Researcher: How does a nanobody grip a site where acidic helices lie beside a strand with exposed backbone groups, all of which water already satisfies? The target is the UmuC domain of DNA polymerase IV from Picrophilus torridus.

Target sequence: IMLIDFDYFFAQVEEINDPSLKGKPVVVSVYSGRNERSGAVATSNYEARALGIKSGMPLYRALEIGKNRAVFLPIRKDFYQKYSDKIMDIISEYSEKMEIASIDEAYIDIDGNDCKIGIANEIKNRILNETGIKVSIGIGINKVIAKMAAEMAKPNGIKCISADETGEFLNNIKINDIPGIG

Starting nanobody: QVQLVESGGALVQPGGSLRLSCAASGFTSGIWSMRWYRQAPGKEREWVAGIFIRYGHTSYEDSVKGRFTISRDDARNTVYLQMNSLKPEDTAVYYCAALQRDPSNPNILYNYWGQGTQVTVSS

Modeller: It must make up for the hydrogen bonds of the water it displaces. Every structure and binding effect here is computed, not measured. Numbering runs sequentially along each chain, without an antibody scheme, and each variant is made from and compared with the reference, the best design so far.

Researcher: Y110, in the binder's CDR3, rests against target K97. Would one anticipate Y110→D to bind less well than the reference?

Modeller: Yes, weaker binding is anticipated, so Y110 stays. No reliable pose emerges. Aspartate could complement lysine's charge, but here that may not repay the loss of the ring.

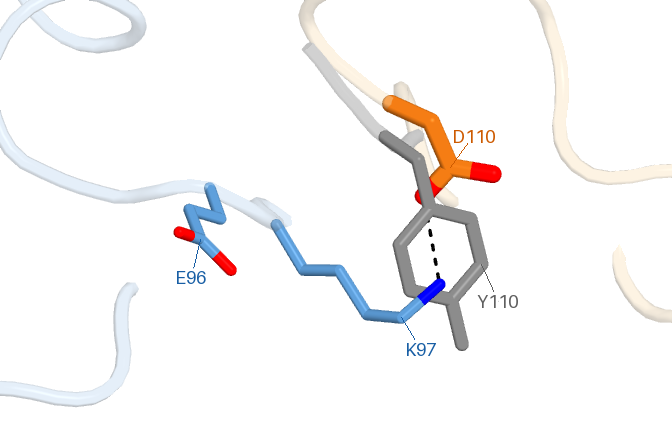
Y110→D near target E96 and K97, with the old side chain gray, the new one orange and target residues blue. Each close-up shows one of several predicted models, with close polar atoms joined by dashes; the text counts only contacts that most of the models share.

Researcher: F52, in CDR2, lies against target D85 and D89. Is F52→Y an upgrade or a downgrade?

Modeller: Neither; a sideways move is predicted, and F52 stays. Tyrosine keeps both contacts and adds target K86, while gains and losses elsewhere may cancel.

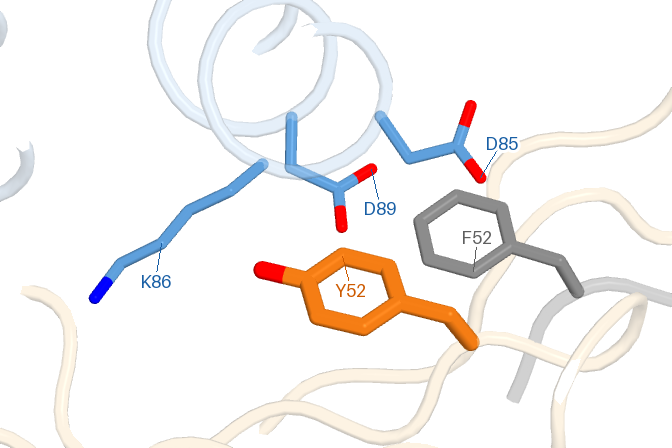
F52→Y beside target D85, K86 and D89.

Researcher: N111, in CDR3, pairs backbones with target E96 and hydrogen-bonds to the backbone of target S92. Is N111→H worth it?

Modeller: Probably, yes. A gain in binding is predicted, making this the reference. Histidine keeps the pairing, lies against target S92 and E96, and bonds to the backbone of S95 and E96, which suggests a closer fit to this loop. Binder R35 also gains a salt bridge to target E93.

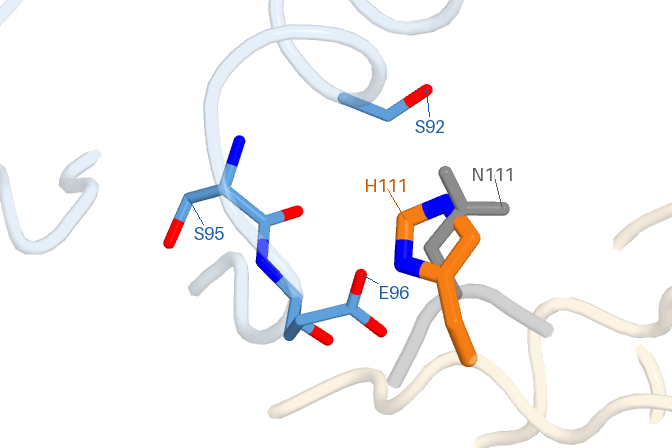
N111→H beside target S92, S95 and E96.

Researcher: With binder H111 on that loop and Y110 against target K97, does Y110→D + H111→S improve recognition?

Modeller: No; predicted recognition is about the same, and the reference stands. D110 touches target K97 and S111 keeps the backbone pairing, while binder R35 trades its salt bridges for bonds to the target backbone. Aspartate at 110 thus seems tolerable in some settings.

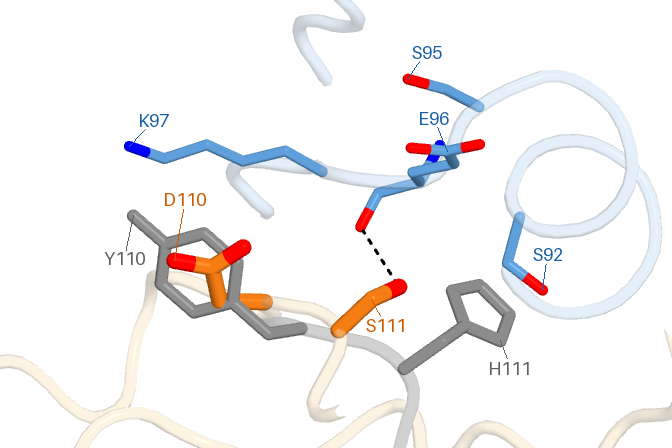
Y110→D + H111→S beside target S92, S95, E96 and K97.

Researcher: In CDR3, N107 pairs backbones with target I100, as H111 does with target E96. Would one anticipate weaker binding from N107→Y + H111→P?

Modeller: Yes, much weaker binding is anticipated, and neither is kept. The pose becomes uncertain. Proline lacks a backbone amide hydrogen and could disrupt the pairing, but either replacement may be responsible.

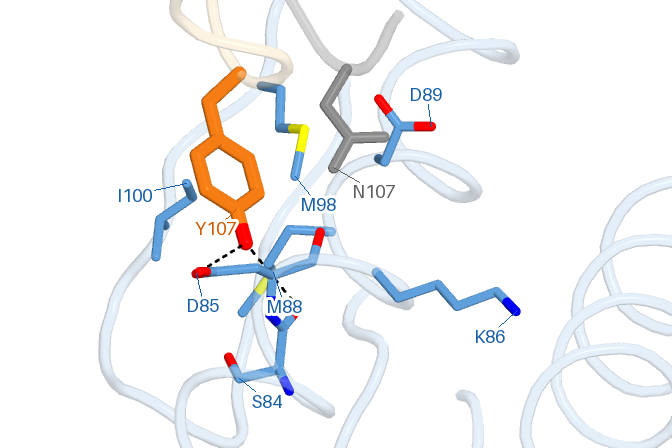
N107→Y, with the old binder laid onto the new pose, near target D85, M88, D89, M98 and I100.

Researcher: H57, in CDR2, touches target K82, and binder H111 still contacts target S92, S95 and E96. Is H57→R + H111→T an upgrade or a downgrade?

Modeller: A predicted upgrade, and the new reference. T111 keeps the backbone pairing with target E96, while R57 lies against target K86 despite their like charges. Binder Y55 and W113 gain contacts with target D85 and E96, respectively, though bonds to target E93 are lost. Threonine's preference for extended backbones may help, but neither replacement can be credited alone.

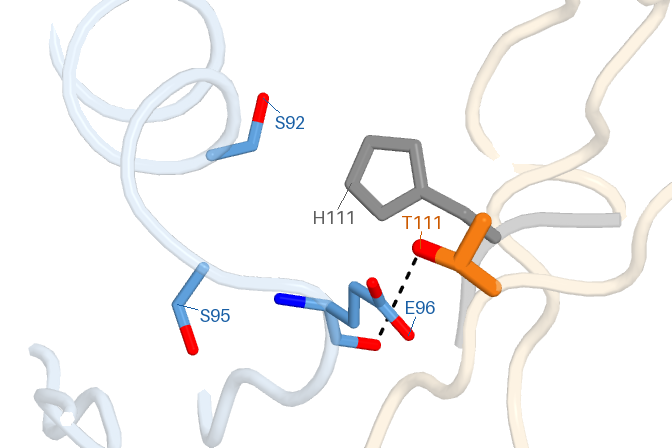
H111→T beside target S92, S95 and E96.

Researcher: Binder F52 still rests on target D85 and D89. Is F52→K worth it?

Modeller: Probably not; binding is predicted to fall sharply, so F52 stays. There is no trustworthy pose to inspect. Even beside acids, a flexible positive chain apparently cannot substitute for a broad ring.

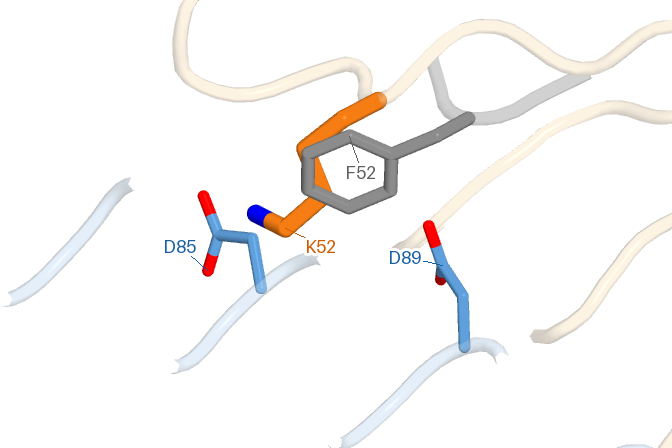
F52→K near target D85 and D89.

Researcher: With that ring on the same two aspartates, does F52→Y improve recognition in the present reference?

Modeller: Yes, predicted recognition improves slightly, and Y52 is carried forward. Tyrosine touches only target D89, so the contacts do not explain the gain. This replacement is neutral in the starting design, suggesting that its surroundings matter.

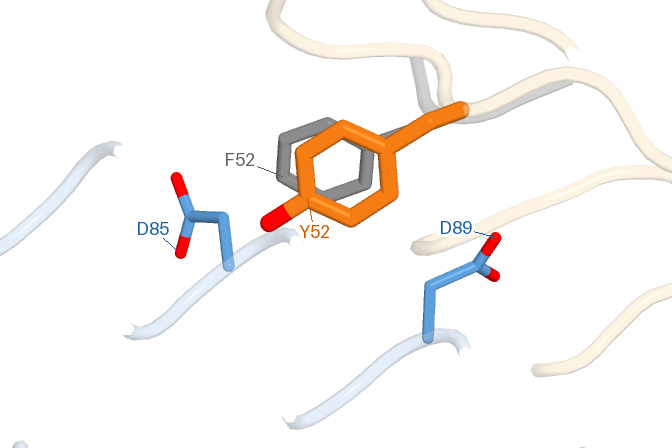
F52→Y beside target D85 and D89.

Researcher: W32, in CDR1, covers target D85, M88 and I100, and binder N107 pairs with I100's backbone. Would one anticipate W32→I + N107→Y to bind less well?

Modeller: Yes, a large loss is anticipated, and the reference stands. The binder has no dependable placement. Isoleucine may be too small to span tryptophan's patch, but N107→Y also appears in an earlier steep loss, so the cause is unresolved.

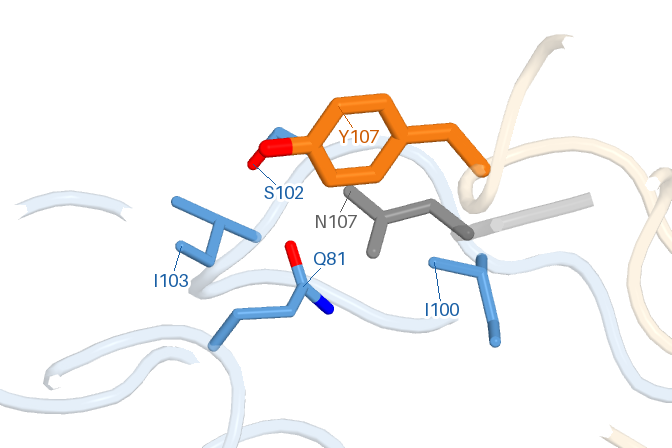
N107→Y, with the old binder laid onto the new pose, near target Q81, I100, S102 and I103.

Researcher: Y55, in CDR2, leans on target K82 and D85, while R101, in CDR3, grazes target I100. Is Y55→S + R101→Y an upgrade or a downgrade?

Modeller: An upgrade in predicted binding, and both are kept. S55 hydrogen-bonds to target D89, while Y101 hardly reaches I100. A small hydroxyl-bearing side chain may suit the acidic helix, although an indirect contribution from Y101 remains possible.

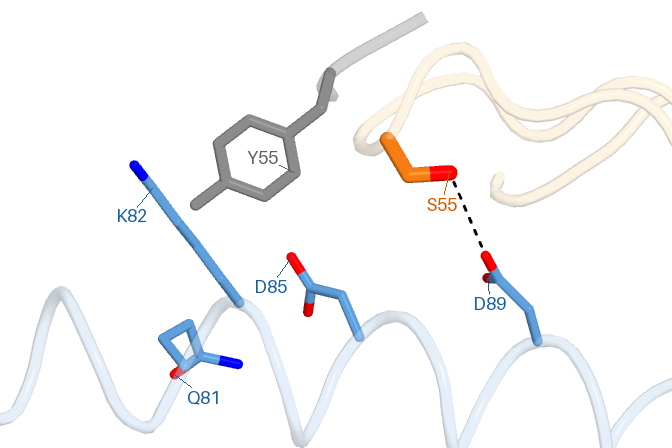
Y55→S beside target Q81, K82, D85 and D89.

Researcher: Binder W32 now also hydrogen-bonds to target D89. Binder Y52 lies against target D89 and E93, bonding to D89's backbone and to E93. Is W32→N + Y52→N worth it?

Modeller: Probably not; a steep fall in binding is predicted, and both rings stay. No convincing pose emerges. Asparagine can hydrogen-bond but presumably lacks the surface these aromatics supply. Their separate shares are unknown.

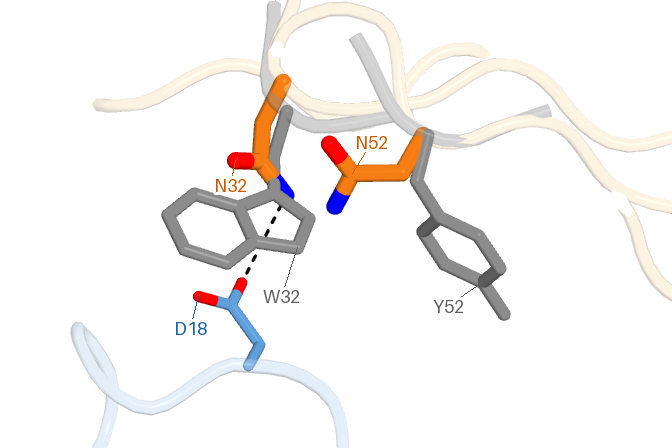
W32→N + Y52→N, with the old binder laid onto the new pose, near target D18.

Researcher: Given Y52's contacts with target D89 and E93, does Y52→H alone improve recognition?

Modeller: No, predicted recognition worsens greatly, so Y52 stays. Histidine touches target D89 but loses both hydrogen bonds and the E93 contact. Binder R54 also loses its salt bridge to target D85. The smaller ring probably cannot reach as far along the helix.

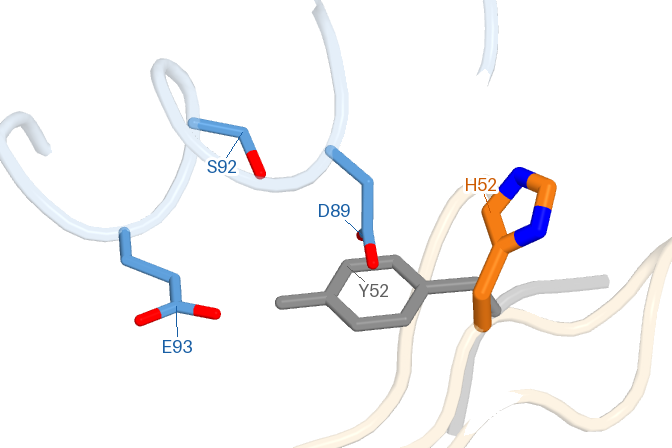
Y52→H beside target D89, S92 and E93.

Researcher: S59, in CDR2, only brushes target E93 and R126. Would one anticipate S59→K to bind less well?

Modeller: No; one would anticipate slightly better binding, and it becomes the reference. Lysine reaches target E93 and forms a salt bridge. Repulsion from nearby target R126 may limit the benefit.

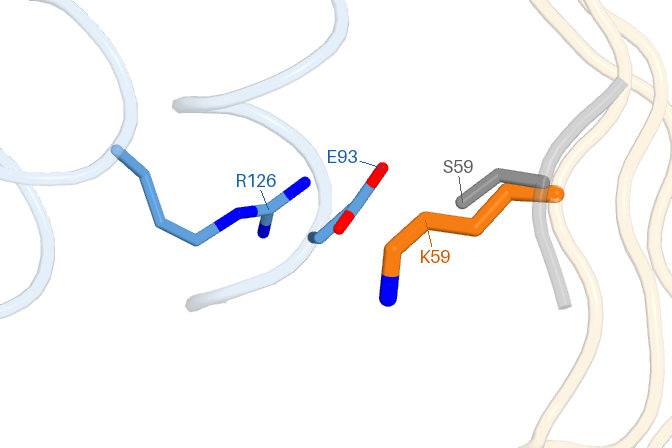
S59→K beside target E93 and R126.

Researcher: Binder N107 meets target I100 through a backbone hydrogen bond. Does N107→L improve recognition?

Modeller: No, predicted recognition is far worse, and N107 stays. The pose is unreliable. The contacts do not explain this, since leucine has the same backbone groups. Asparagine may support a loop shape that bulkier residues disfavor, which would also fit both variants containing N107→Y.

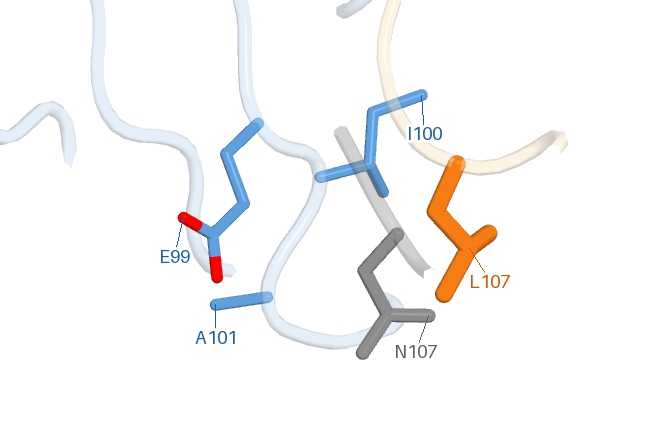
N107→L near target E99, I100 and A101.

Researcher: Which design is best overall?

Modeller: The one carrying F52→Y + Y55→S + H57→R + S59→K + R101→Y + N111→T, which is predicted to bind far better than the start.

Final nanobody: QVQLVESGGALVQPGGSLRLSCAASGFTSGIWSMRWYRQAPGKEREWVAGIYIRSGRTKYEDSVKGRFTISRDDARNTVYLQMNSLKPEDTAVYYCAALQYDPSNPNILYTYWGQGTQVTVSS

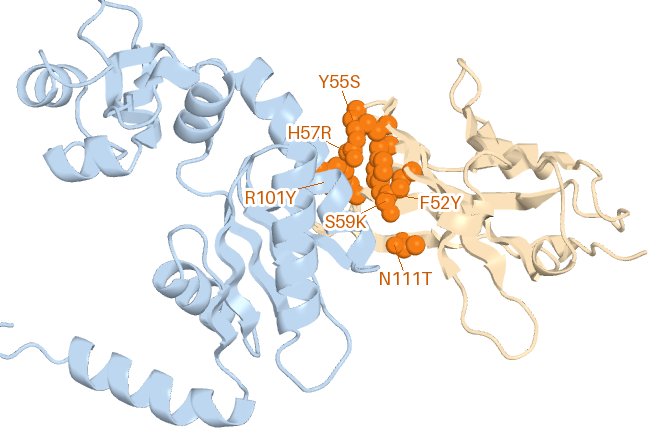
The final complex, with the target pale blue, the binder pale orange and side chains that differ from the start as orange spheres.

Researcher: What does this target want from a binder?

Modeller: The predictions favor a CDR3 whose positions 107, 109 and 111 pair backbones with target I100, M98 and E96. Asparagine is preferred at 107, while 111 accepts several polar side chains.

On the helical face they favor large aromatics: W32 over target M88 and neighboring I100, and Y52 across target D89 and E93. Around these sit partners for the target's acids. Binder S55 bonds to D89, while binder R54, R57 and K59 form salt bridges to D85, to D89 and E130, and to E93, respectively.

They disfavor lysine or histidine at 52, leucine at 107, and the combinations that shrink W32 or put proline at 111. Complementary charge seems most useful where it adds a contact without sacrificing a ring.